The target was a phage protein from Eubacteriales.

Target sequence: MNEFAKMIYEQWSKDNDDRNVYFQKGKELHEELQEILSYKLSEKVYMEFCESCLEVEENAFIDGFAYACKCISNGKIEFGGADHE

Starting nanobody, numbered sequentially along the chain: QVQLVESGGGLVQAGDSLRVSCAGSGFTFSDTILGWFRQAPGKEREFVASIFRYDVKLYADSVRGRFTISRDNAESMMYLQMNSLKPEDTAVYYCAALVSSSDSRGNRYSEFYWGQGTQVTVSS

Predicted complex (target, then binder):
Amino acid sequence: MNEFAKMIYEQWSKDNDDRNVYFQKGKELHEELQEILSYKLSEKVYMEFCESCLEVEENAFIDGFAYACKCISNGKIEFGGADHE
Amino acid sequence: QVQLVESGGGLVQAGDSLRVSCAGSGFTFSDTILGWFRQAPGKEREFVASIFRYDVKLYADSVRGRFTISRDNAESMMYLQMNSLKPEDTAVYYCAALVSSSDSRGNRYSEFYWGQGTQVTVSS
Repeated sequence: MNEFAKMIYEQWSKDNDDRNVYFQKGKELHEELQEILSYKLSEKVYMEFCESCLEVEENAFIDGFAYACKCISNGKIEFGGADHE
Repeated sequence: QVQLVESGGGLVQAGDSLRVSCAGSGFTFSDTILGWFRQAPGKEREFVASIFRYDVKLYADSVRGRFTISRDNAESMMYLQMNSLKPEDTAVYYCAALVSSSDSRGNRYSEFYWGQGTQVTVSS
């Protein structure tokens, strides 16, 4: 399940490689921090923020996909062994 | 040991296209946040574009729709394709990498590395 969900996430990510809307709040914070921090530190913080958001996105996508599959399975037909962790 | 070397800069006319390249060594390219920055004469260095895991991309508003960042992890190369160039794009373009390391105590940290830059000049 996780391998399949990851393959789907990777294809979806390639199809949606420009996600500026997801980073809008981070961009606003970055602009504020540029007035306070050195340029180098401000850019480092922003890049790490973006990367962390993508890590969360991947995990949430995989978990959400697996949960949806489990809900479909439990709704009408139960498949023994299909609910491995 | 981390090295970044830019190339491909030059003099072009407004409206032209140009591609600059960055060769990286001393780190795992596919696992690294990469980007392009630029510095115009008398101005501070500014963000242009970055590329993240799964090739997710981020662009400065001033270049969005005109510039394209990409990379070839097998060759450890990053590129910036610049289309519809304007005189305002004149700058030294720097390749950048945010490389993760561990110190001697085992603490993880990230450090920005910059290349030497390549000059792009757009005449009107």

All structures and outcomes here were computed by a predictive model, and none was measured experimentally.

The first candidate combined p.Arg53Tyr and p.Leu98Asp. In CDR2 of the binder, Arg53 had formed salt bridges with the target's Glu51, Glu55 and Glu58, while Leu98 in CDR3 had rested against the target's Lys44 and Glu48. The pair was predicted to impair binding severely, and the starting design remained the baseline. No reliable placement emerged. Removing a positive charge and adding a negative one probably suited this glutamate-rich helix poorly.

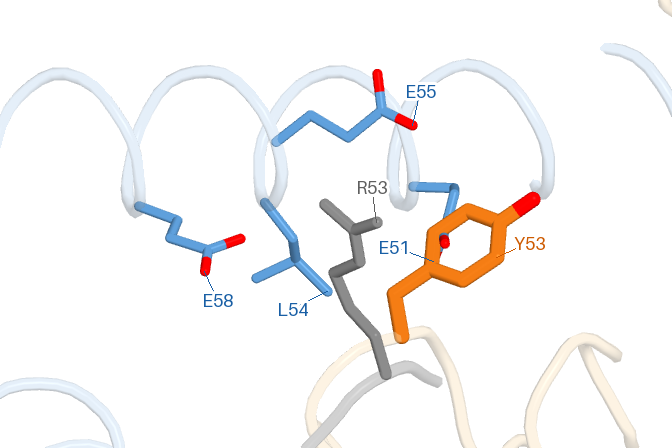
The p.Arg53Tyr substitution, overlaid on the baseline's pose beside target Glu51, Leu54, Glu55 and Glu58, with the old side chain gray, the new one orange and target residues blue. Each close-up shows one of several predicted models, with close polar atoms joined by dashes; a bond that most other predictions lack is treated as absent in the text.

Next came p.Ser50Val and p.Tyr59Ala, both in CDR2, where Ser50 had touched the target's Met47 and Tyr59 had only grazed its Asn20. The candidate finished level in the prediction and was not adopted. Val50 still met Met47 and Ala59 made a backbone hydrogen bond to Asn20, while binder Arg53 lost close packing with target Glu55. The changes may have been minor or mutually offsetting.

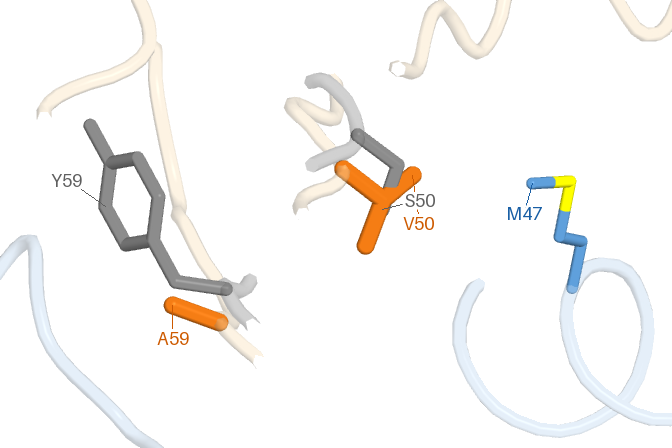
The p.Ser50Val and p.Tyr59Ala substitutions, with target Met47.

The substitutions p.Phe52Tyr and p.Tyr54His altered two CDR2 rings. Phe52 had lain against the target's Met47, Cys50, Glu51 and Leu54; Tyr54 had reached its Tyr9 and Glu10 and hydrogen-bonded to Glu58. This candidate came out far ahead in the prediction and became the baseline. Tyr52 covered the same patch, His54 kept Tyr9 and the Glu58 bond, and binder Arg53 gained a backbone hydrogen bond to target Glu51. The loop may have seated better, although other contacts were lost and neither substitution could be credited alone.

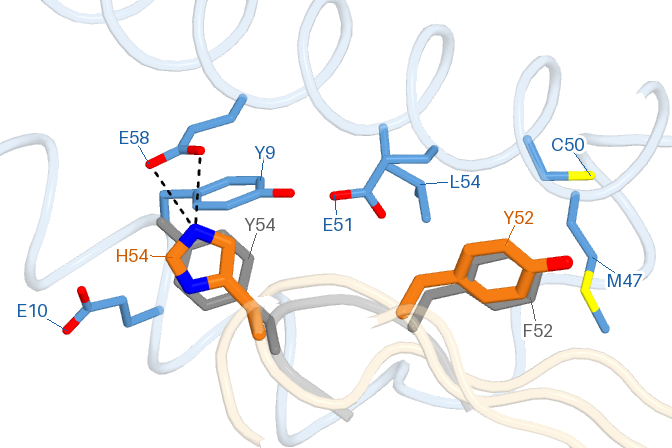
The p.Phe52Tyr and p.Tyr54His substitutions, with target Tyr9, Met47, Cys50, Glu51, Leu54 and Glu58.

Another candidate paired p.Ile33Leu with p.Tyr59Phe. Ile33 in CDR1 had contacted the target's Met47 and Glu51, and Tyr59 by now leaned on its Asp18 and made a backbone hydrogen bond to Asn20. The result was inferior by the score and was set aside. Both replacements kept those contacts, leaving the decline unexplained.

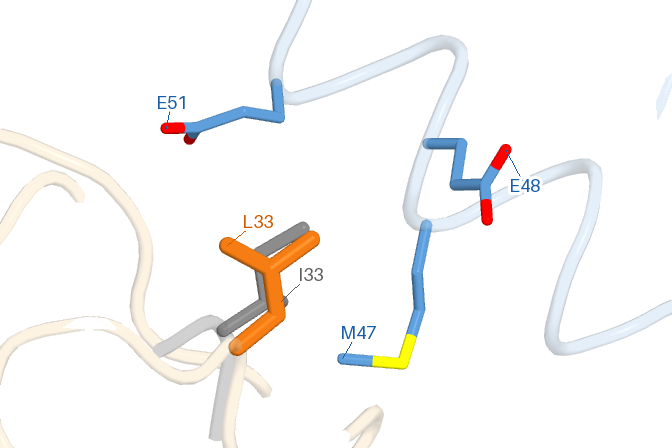
The p.Ile33Leu substitution, with target Met47, Glu48 and Glu51.

With p.Val56Leu and p.Tyr59Trp, two CDR2 side chains grew. Val56 had sat against the target's Arg19 and Leu54, and Tyr59 beside its Asp18 and Asn20. The candidate fell far behind in the prediction. Leu56 kept its partners, but Trp59 lost the Asn20 bond and scarcely reached Asp18, while binder Lys57 lost its backbone pairing with target Arg19. The added bulk may have pushed CDR2 away from the target's loop.

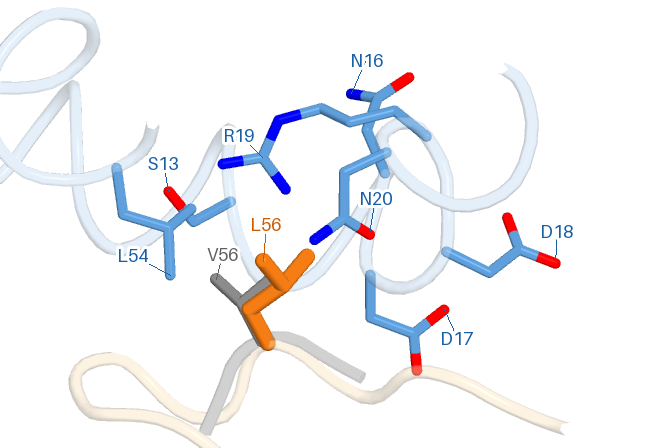
The p.Val56Leu substitution, with target Asp17, Arg19, Asn20 and Leu54.

The substitution p.Asp55Ser, at a CDR2 residue that only brushed the target's Asp17, was tested with p.Tyr59Phe, again beside target Asp18 and Asn20. Together they were predicted to impair binding, and the baseline stood. Their own contacts were unchanged. Binder His54 gained a backbone hydrogen bond to target Ser13, but Arg53 lost its own to target Glu51. Both candidates carrying Phe59 had trailed, hinting that the tyrosine hydroxyl mattered, though alanine had been tolerated there in the starting design.

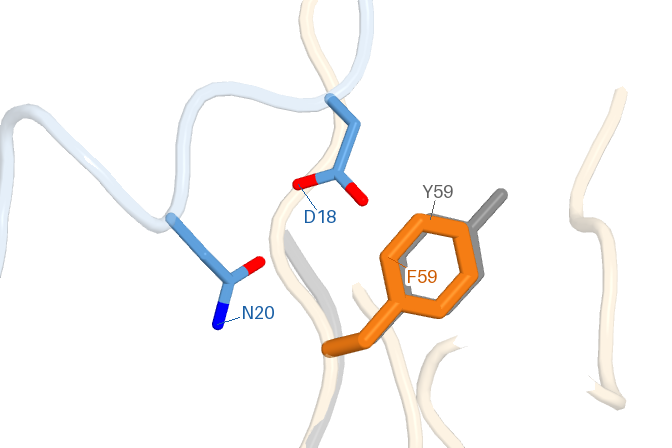
The p.Tyr59Phe substitution, with target Asp18 and Asn20.

The reversion p.Tyr52Phe, over the target's patch from Met47 to Leu54, was joined to p.Ser110Pro in CDR3, where serine had made a backbone hydrogen bond to target Lys44. This candidate was far inferior by the score. Phe52 retained the patch, and Pro110 kept the bond and added contact with target Glu48. However, binder Lys57 and Leu58 both lost contacts with target Arg19, suggesting a loosened CDR2.

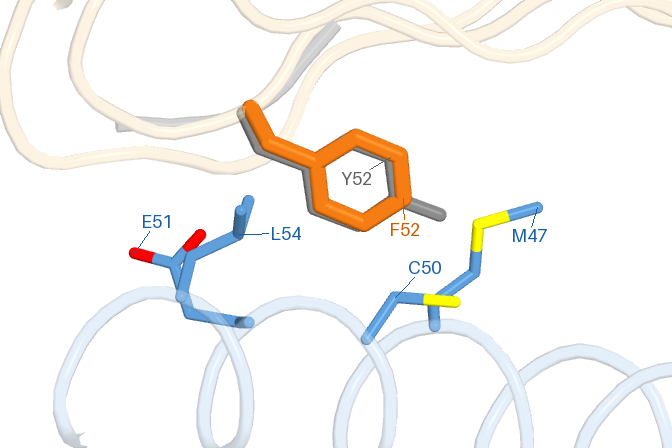
The p.Tyr52Phe substitution, with target Met47, Cys50, Glu51 and Leu54.

The same p.Tyr52Phe was then paired with p.Ser110Asn, at the residue bonded to target Lys44. The candidate came out behind in the prediction and was also dropped. Asn110 added a hydrogen bond to target Glu48, yet binder Leu58 slipped from target Arg19 and Cys50. Since both reversions disturbed Leu58, the Tyr52 hydroxyl may have helped position the loop, although it was never tested alone.

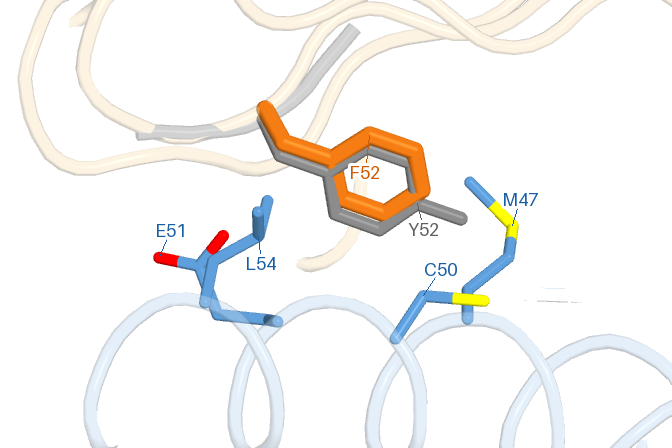
The p.Tyr52Phe substitution, facing target Met47, Cys50, Glu51 and Leu54.

In the next candidate, p.Tyr52Trp enlarged the ring over that patch, and p.Phe112Leu replaced a CDR3 residue that had spanned the target's Lys40, Glu43, Lys44 and Met47. Binding was predicted to be greatly impaired. The model could not settle on a complex. Tryptophan may have been too large for the site, or leucine a poor fit along the helix.

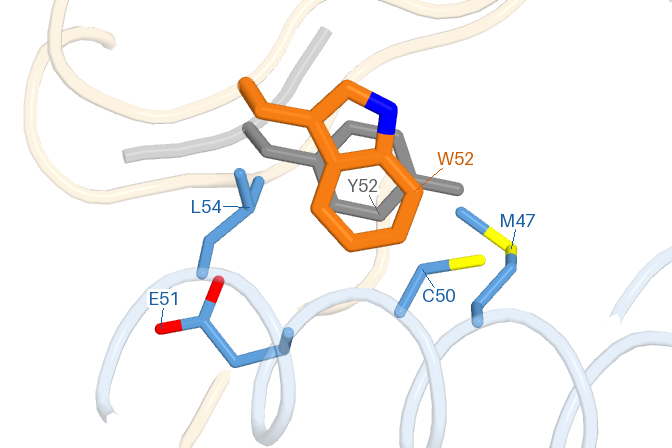
The p.Tyr52Trp substitution, with target Met47, Cys50, Glu51 and Leu54.

The neighboring CDR2 substitutions p.Lys57Arg and p.Leu58Val followed. Lys57 had paired its backbone with the target's Asp17 and Arg19 and formed a salt bridge with Asp17; Leu58 had nestled among target Arg19, Asn20, Phe23 and Cys50. The prediction put this candidate far behind the baseline. Arg57 kept the salt bridge but lost the Arg19 pairing, and Val58 reached only Phe23. Valine was probably too short to fill the space between the target's loop and helices.

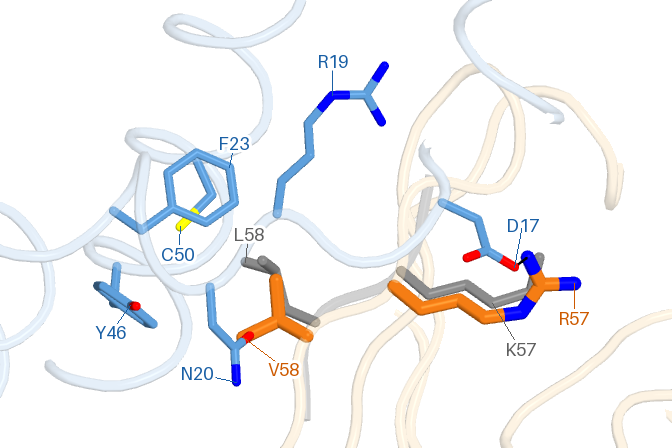
The p.Lys57Arg and p.Leu58Val substitutions, with target Asp17, Arg19, Asn20, Phe23 and Cys50.

Then p.Tyr59Arg, beside the target's Asp18, accompanied p.Phe112Ile, where the ring had stretched from target Lys40 to Met47. By the score, the pair was greatly inferior. Arg59 gained a salt bridge with Asp18, but Ile112 touched only Lys40, and binder Lys57 and Leu58 lost contacts with target Arg19. The new ion pair apparently could not repay the lost packing.

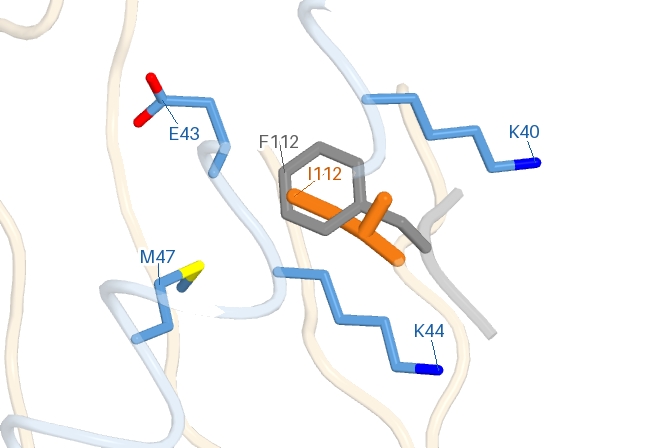
The p.Phe112Ile substitution, with target Lys40, Glu43, Lys44 and Met47.

A further candidate carried p.Tyr52Glu, at the ring covering target Met47, Cys50, Glu51 and Leu54, with p.Ser110Pro, at the residue bonded to target Lys44. It was predicted to impair binding heavily, and the baseline held. No dependable binding mode was found. Proline had allowed one earlier, so suspicion fell on the glutamate, which would put a negative charge on a largely nonpolar patch next to Glu51.

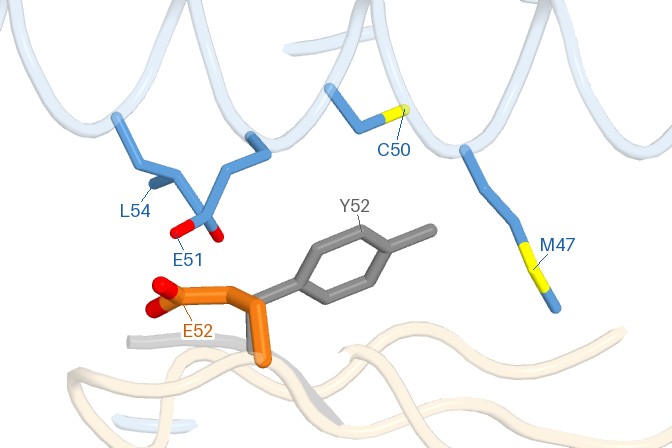
The p.Tyr52Glu substitution, overlaid on the baseline's pose with target Met47, Cys50, Glu51 and Leu54.

The substitution p.Leu34Ala shortened a CDR1 residue with no lasting target contact, while p.Phe112Met replaced the ring lying along target Lys40, Glu43, Lys44 and Met47. This candidate was superior by the score and became the baseline. Ala34 just reached Met47. Met112 gave up Lys40 but kept the other partners, and binder Trp114 took up contact with Lys40. An unbranched, flexible chain may have followed the helix better than leucine or isoleucine, though Ala34 could equally have contributed.

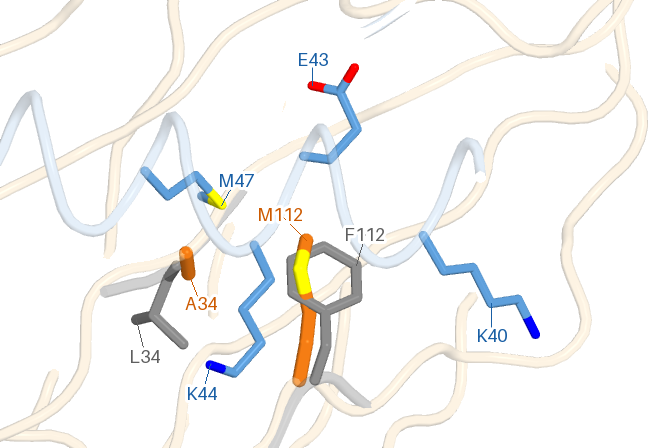
The p.Phe112Met and p.Leu34Ala substitutions, with target Lys40, Glu43, Lys44 and Met47.

Next, p.Tyr59Met was combined with p.Leu98Phe. Tyr59 had contacted the target's Asp18 and Asn20, and Leu98 its Lys44 and Glu48. The candidate came out far behind in the prediction. Met59 kept the Asn20 backbone bond but left Asp18, while Phe98 additionally reached target Met47. Crowding by the new ring or the loss at Asp18 might have been responsible.

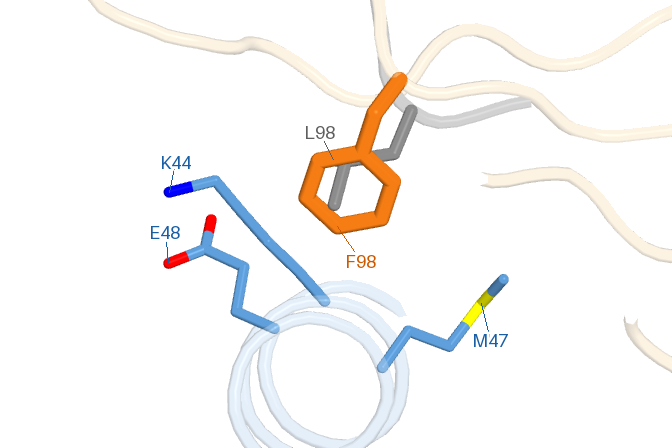
The p.Leu98Phe substitution, with target Lys44, Met47 and Glu48.

The pair p.Ala34Gly and p.Arg53Lys changed a residue skimming the target's Met47 and another lying along its Glu51, Leu54 and Glu55, with salt bridges to Glu51 and Glu58. It proved inferior by the score and was not kept. Gly34 still skimmed Met47, but Lys53 retained only the Glu58 salt bridge. Positive charge alone seemed insufficient, since arginine's broad guanidinium group can engage several carboxylates at once.

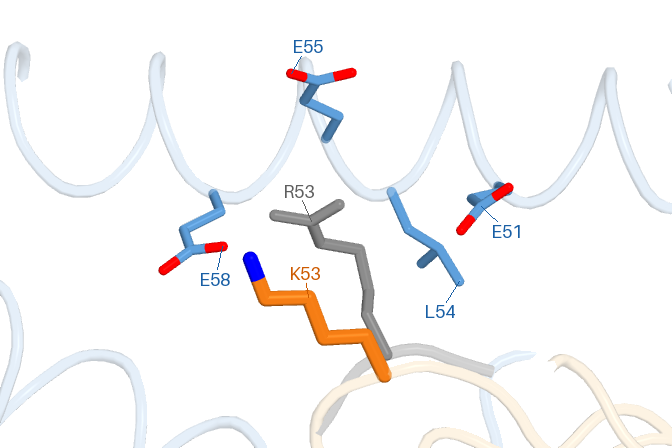
The p.Arg53Lys substitution, with target Glu51, Leu54, Glu55 and Glu58.

The substitution p.Val56Arg, at the residue against target Arg19 and Leu54, came with p.Arg105Gly, at a CDR3 residue with no persistent target contact. A large impairment of binding was predicted, so the baseline stayed. Arg56 found a salt bridge with target Glu57 but left Arg19, and binder Lys57 lost its Asp17 salt bridge and its backbone pairing with the target's loop. A long cation beside Arg19 probably displaced CDR2, though glycine could also have loosened CDR3.

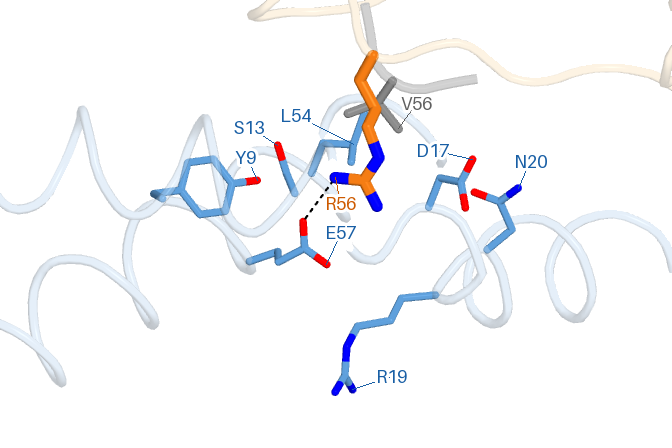
The p.Val56Arg substitution, with target Asp17, Arg19, Leu54 and Glu57.

Another candidate joined p.Ile33Pro, where isoleucine had touched the target's Met47 and Glu51, to p.Val56Ala, against its Arg19 and Leu54. It was predicted to improve binding and became the baseline. Both smaller residues kept their partners, and binder His54 gained contact with target Glu10 and a backbone hydrogen bond to Ser13. Alanine may have let CDR2 settle closer, consistent with the setbacks involving leucine and arginine, while proline may have stiffened CDR1.

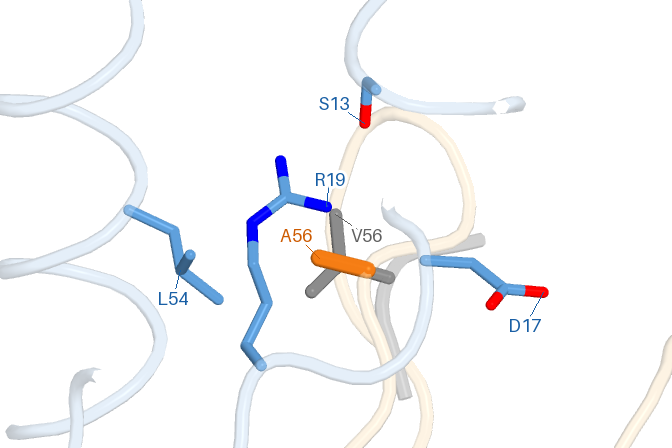
The p.Val56Ala substitution, with target Ser13, Asp17, Arg19 and Leu54.

The substitutions p.Pro33Val and p.Lys57His replaced the proline against target Met47 and Glu51 and the lysine salt-bridged to target Asp17. This candidate came out behind in the prediction and was discarded. Val33 kept its contacts and His57 preserved the backbone pairing, but the salt bridge disappeared. Histidine, shorter and mostly neutral, was probably a poor partner for the aspartate, although losing proline may also have mattered.

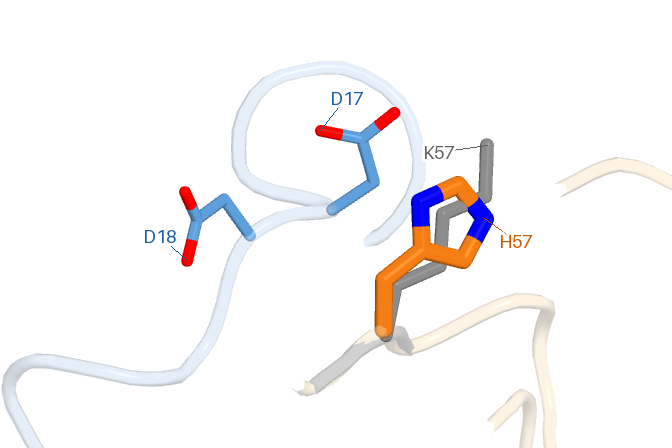
The p.Lys57His substitution, with target Asp17 and Asp18.

The best design overall carried p.Ile33Pro, p.Leu34Ala, p.Phe52Tyr, p.Tyr54His, p.Val56Ala and p.Phe112Met. It was far superior to the starting design by the score, and its interface was modelled with confidence.

Final nanobody: QVQLVESGGGLVQAGDSLRVSCAGSGFTFSDTPAGWFRQAPGKEREFVASIYRHDAKLYADSVRGRFTISRDNAESMMYLQMNSLKPEDTAVYYCAALVSSSDSRGNRYSEMYWGQGTQVTVSS

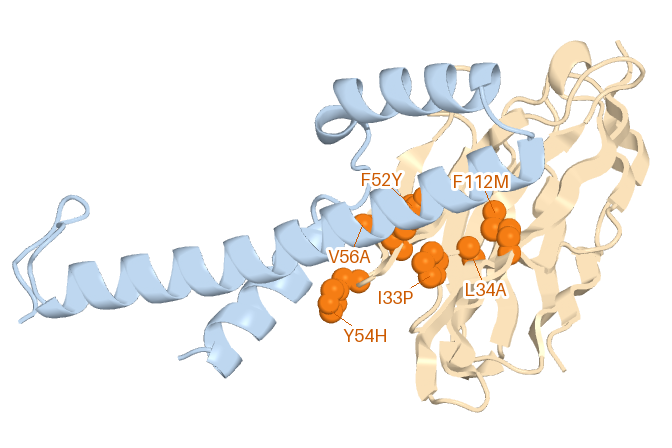
The whole final complex, with the target pale blue, the binder pale orange and side chains differing from the start as orange spheres.

Although substitutions were always tested in pairs, the predictions favored a binder anchored through CDR2. Against the target's helices, they favored Tyr52 over the Met47, Cys50 and Leu54 patch, Arg53 among Glu51, Glu55 and Glu58, and His54 bonded to Glu58. At the target's loop from Asp17 to Arg19, they favored a small residue at binder position 56, Lys57 for the salt bridge, a full-length Leu58 and Tyr59, with backbone pairing intact. Around target Met47, the preferred binder residues were a compact Pro33, with Ala34 beside it, and the nonpolar Leu98 and Met112. Framework Asp61 and Arg64 supplied salt bridges to target Lys27 and Asp18 throughout the comparison of starting and final designs. The predictions argued against acidic residues facing the glutamate-rich helix, tryptophan at 52, extra bulk at 56 or 59, branched aliphatic chains at 112, and new salt bridges gained at the expense of existing packing or backbone hydrogen bonds.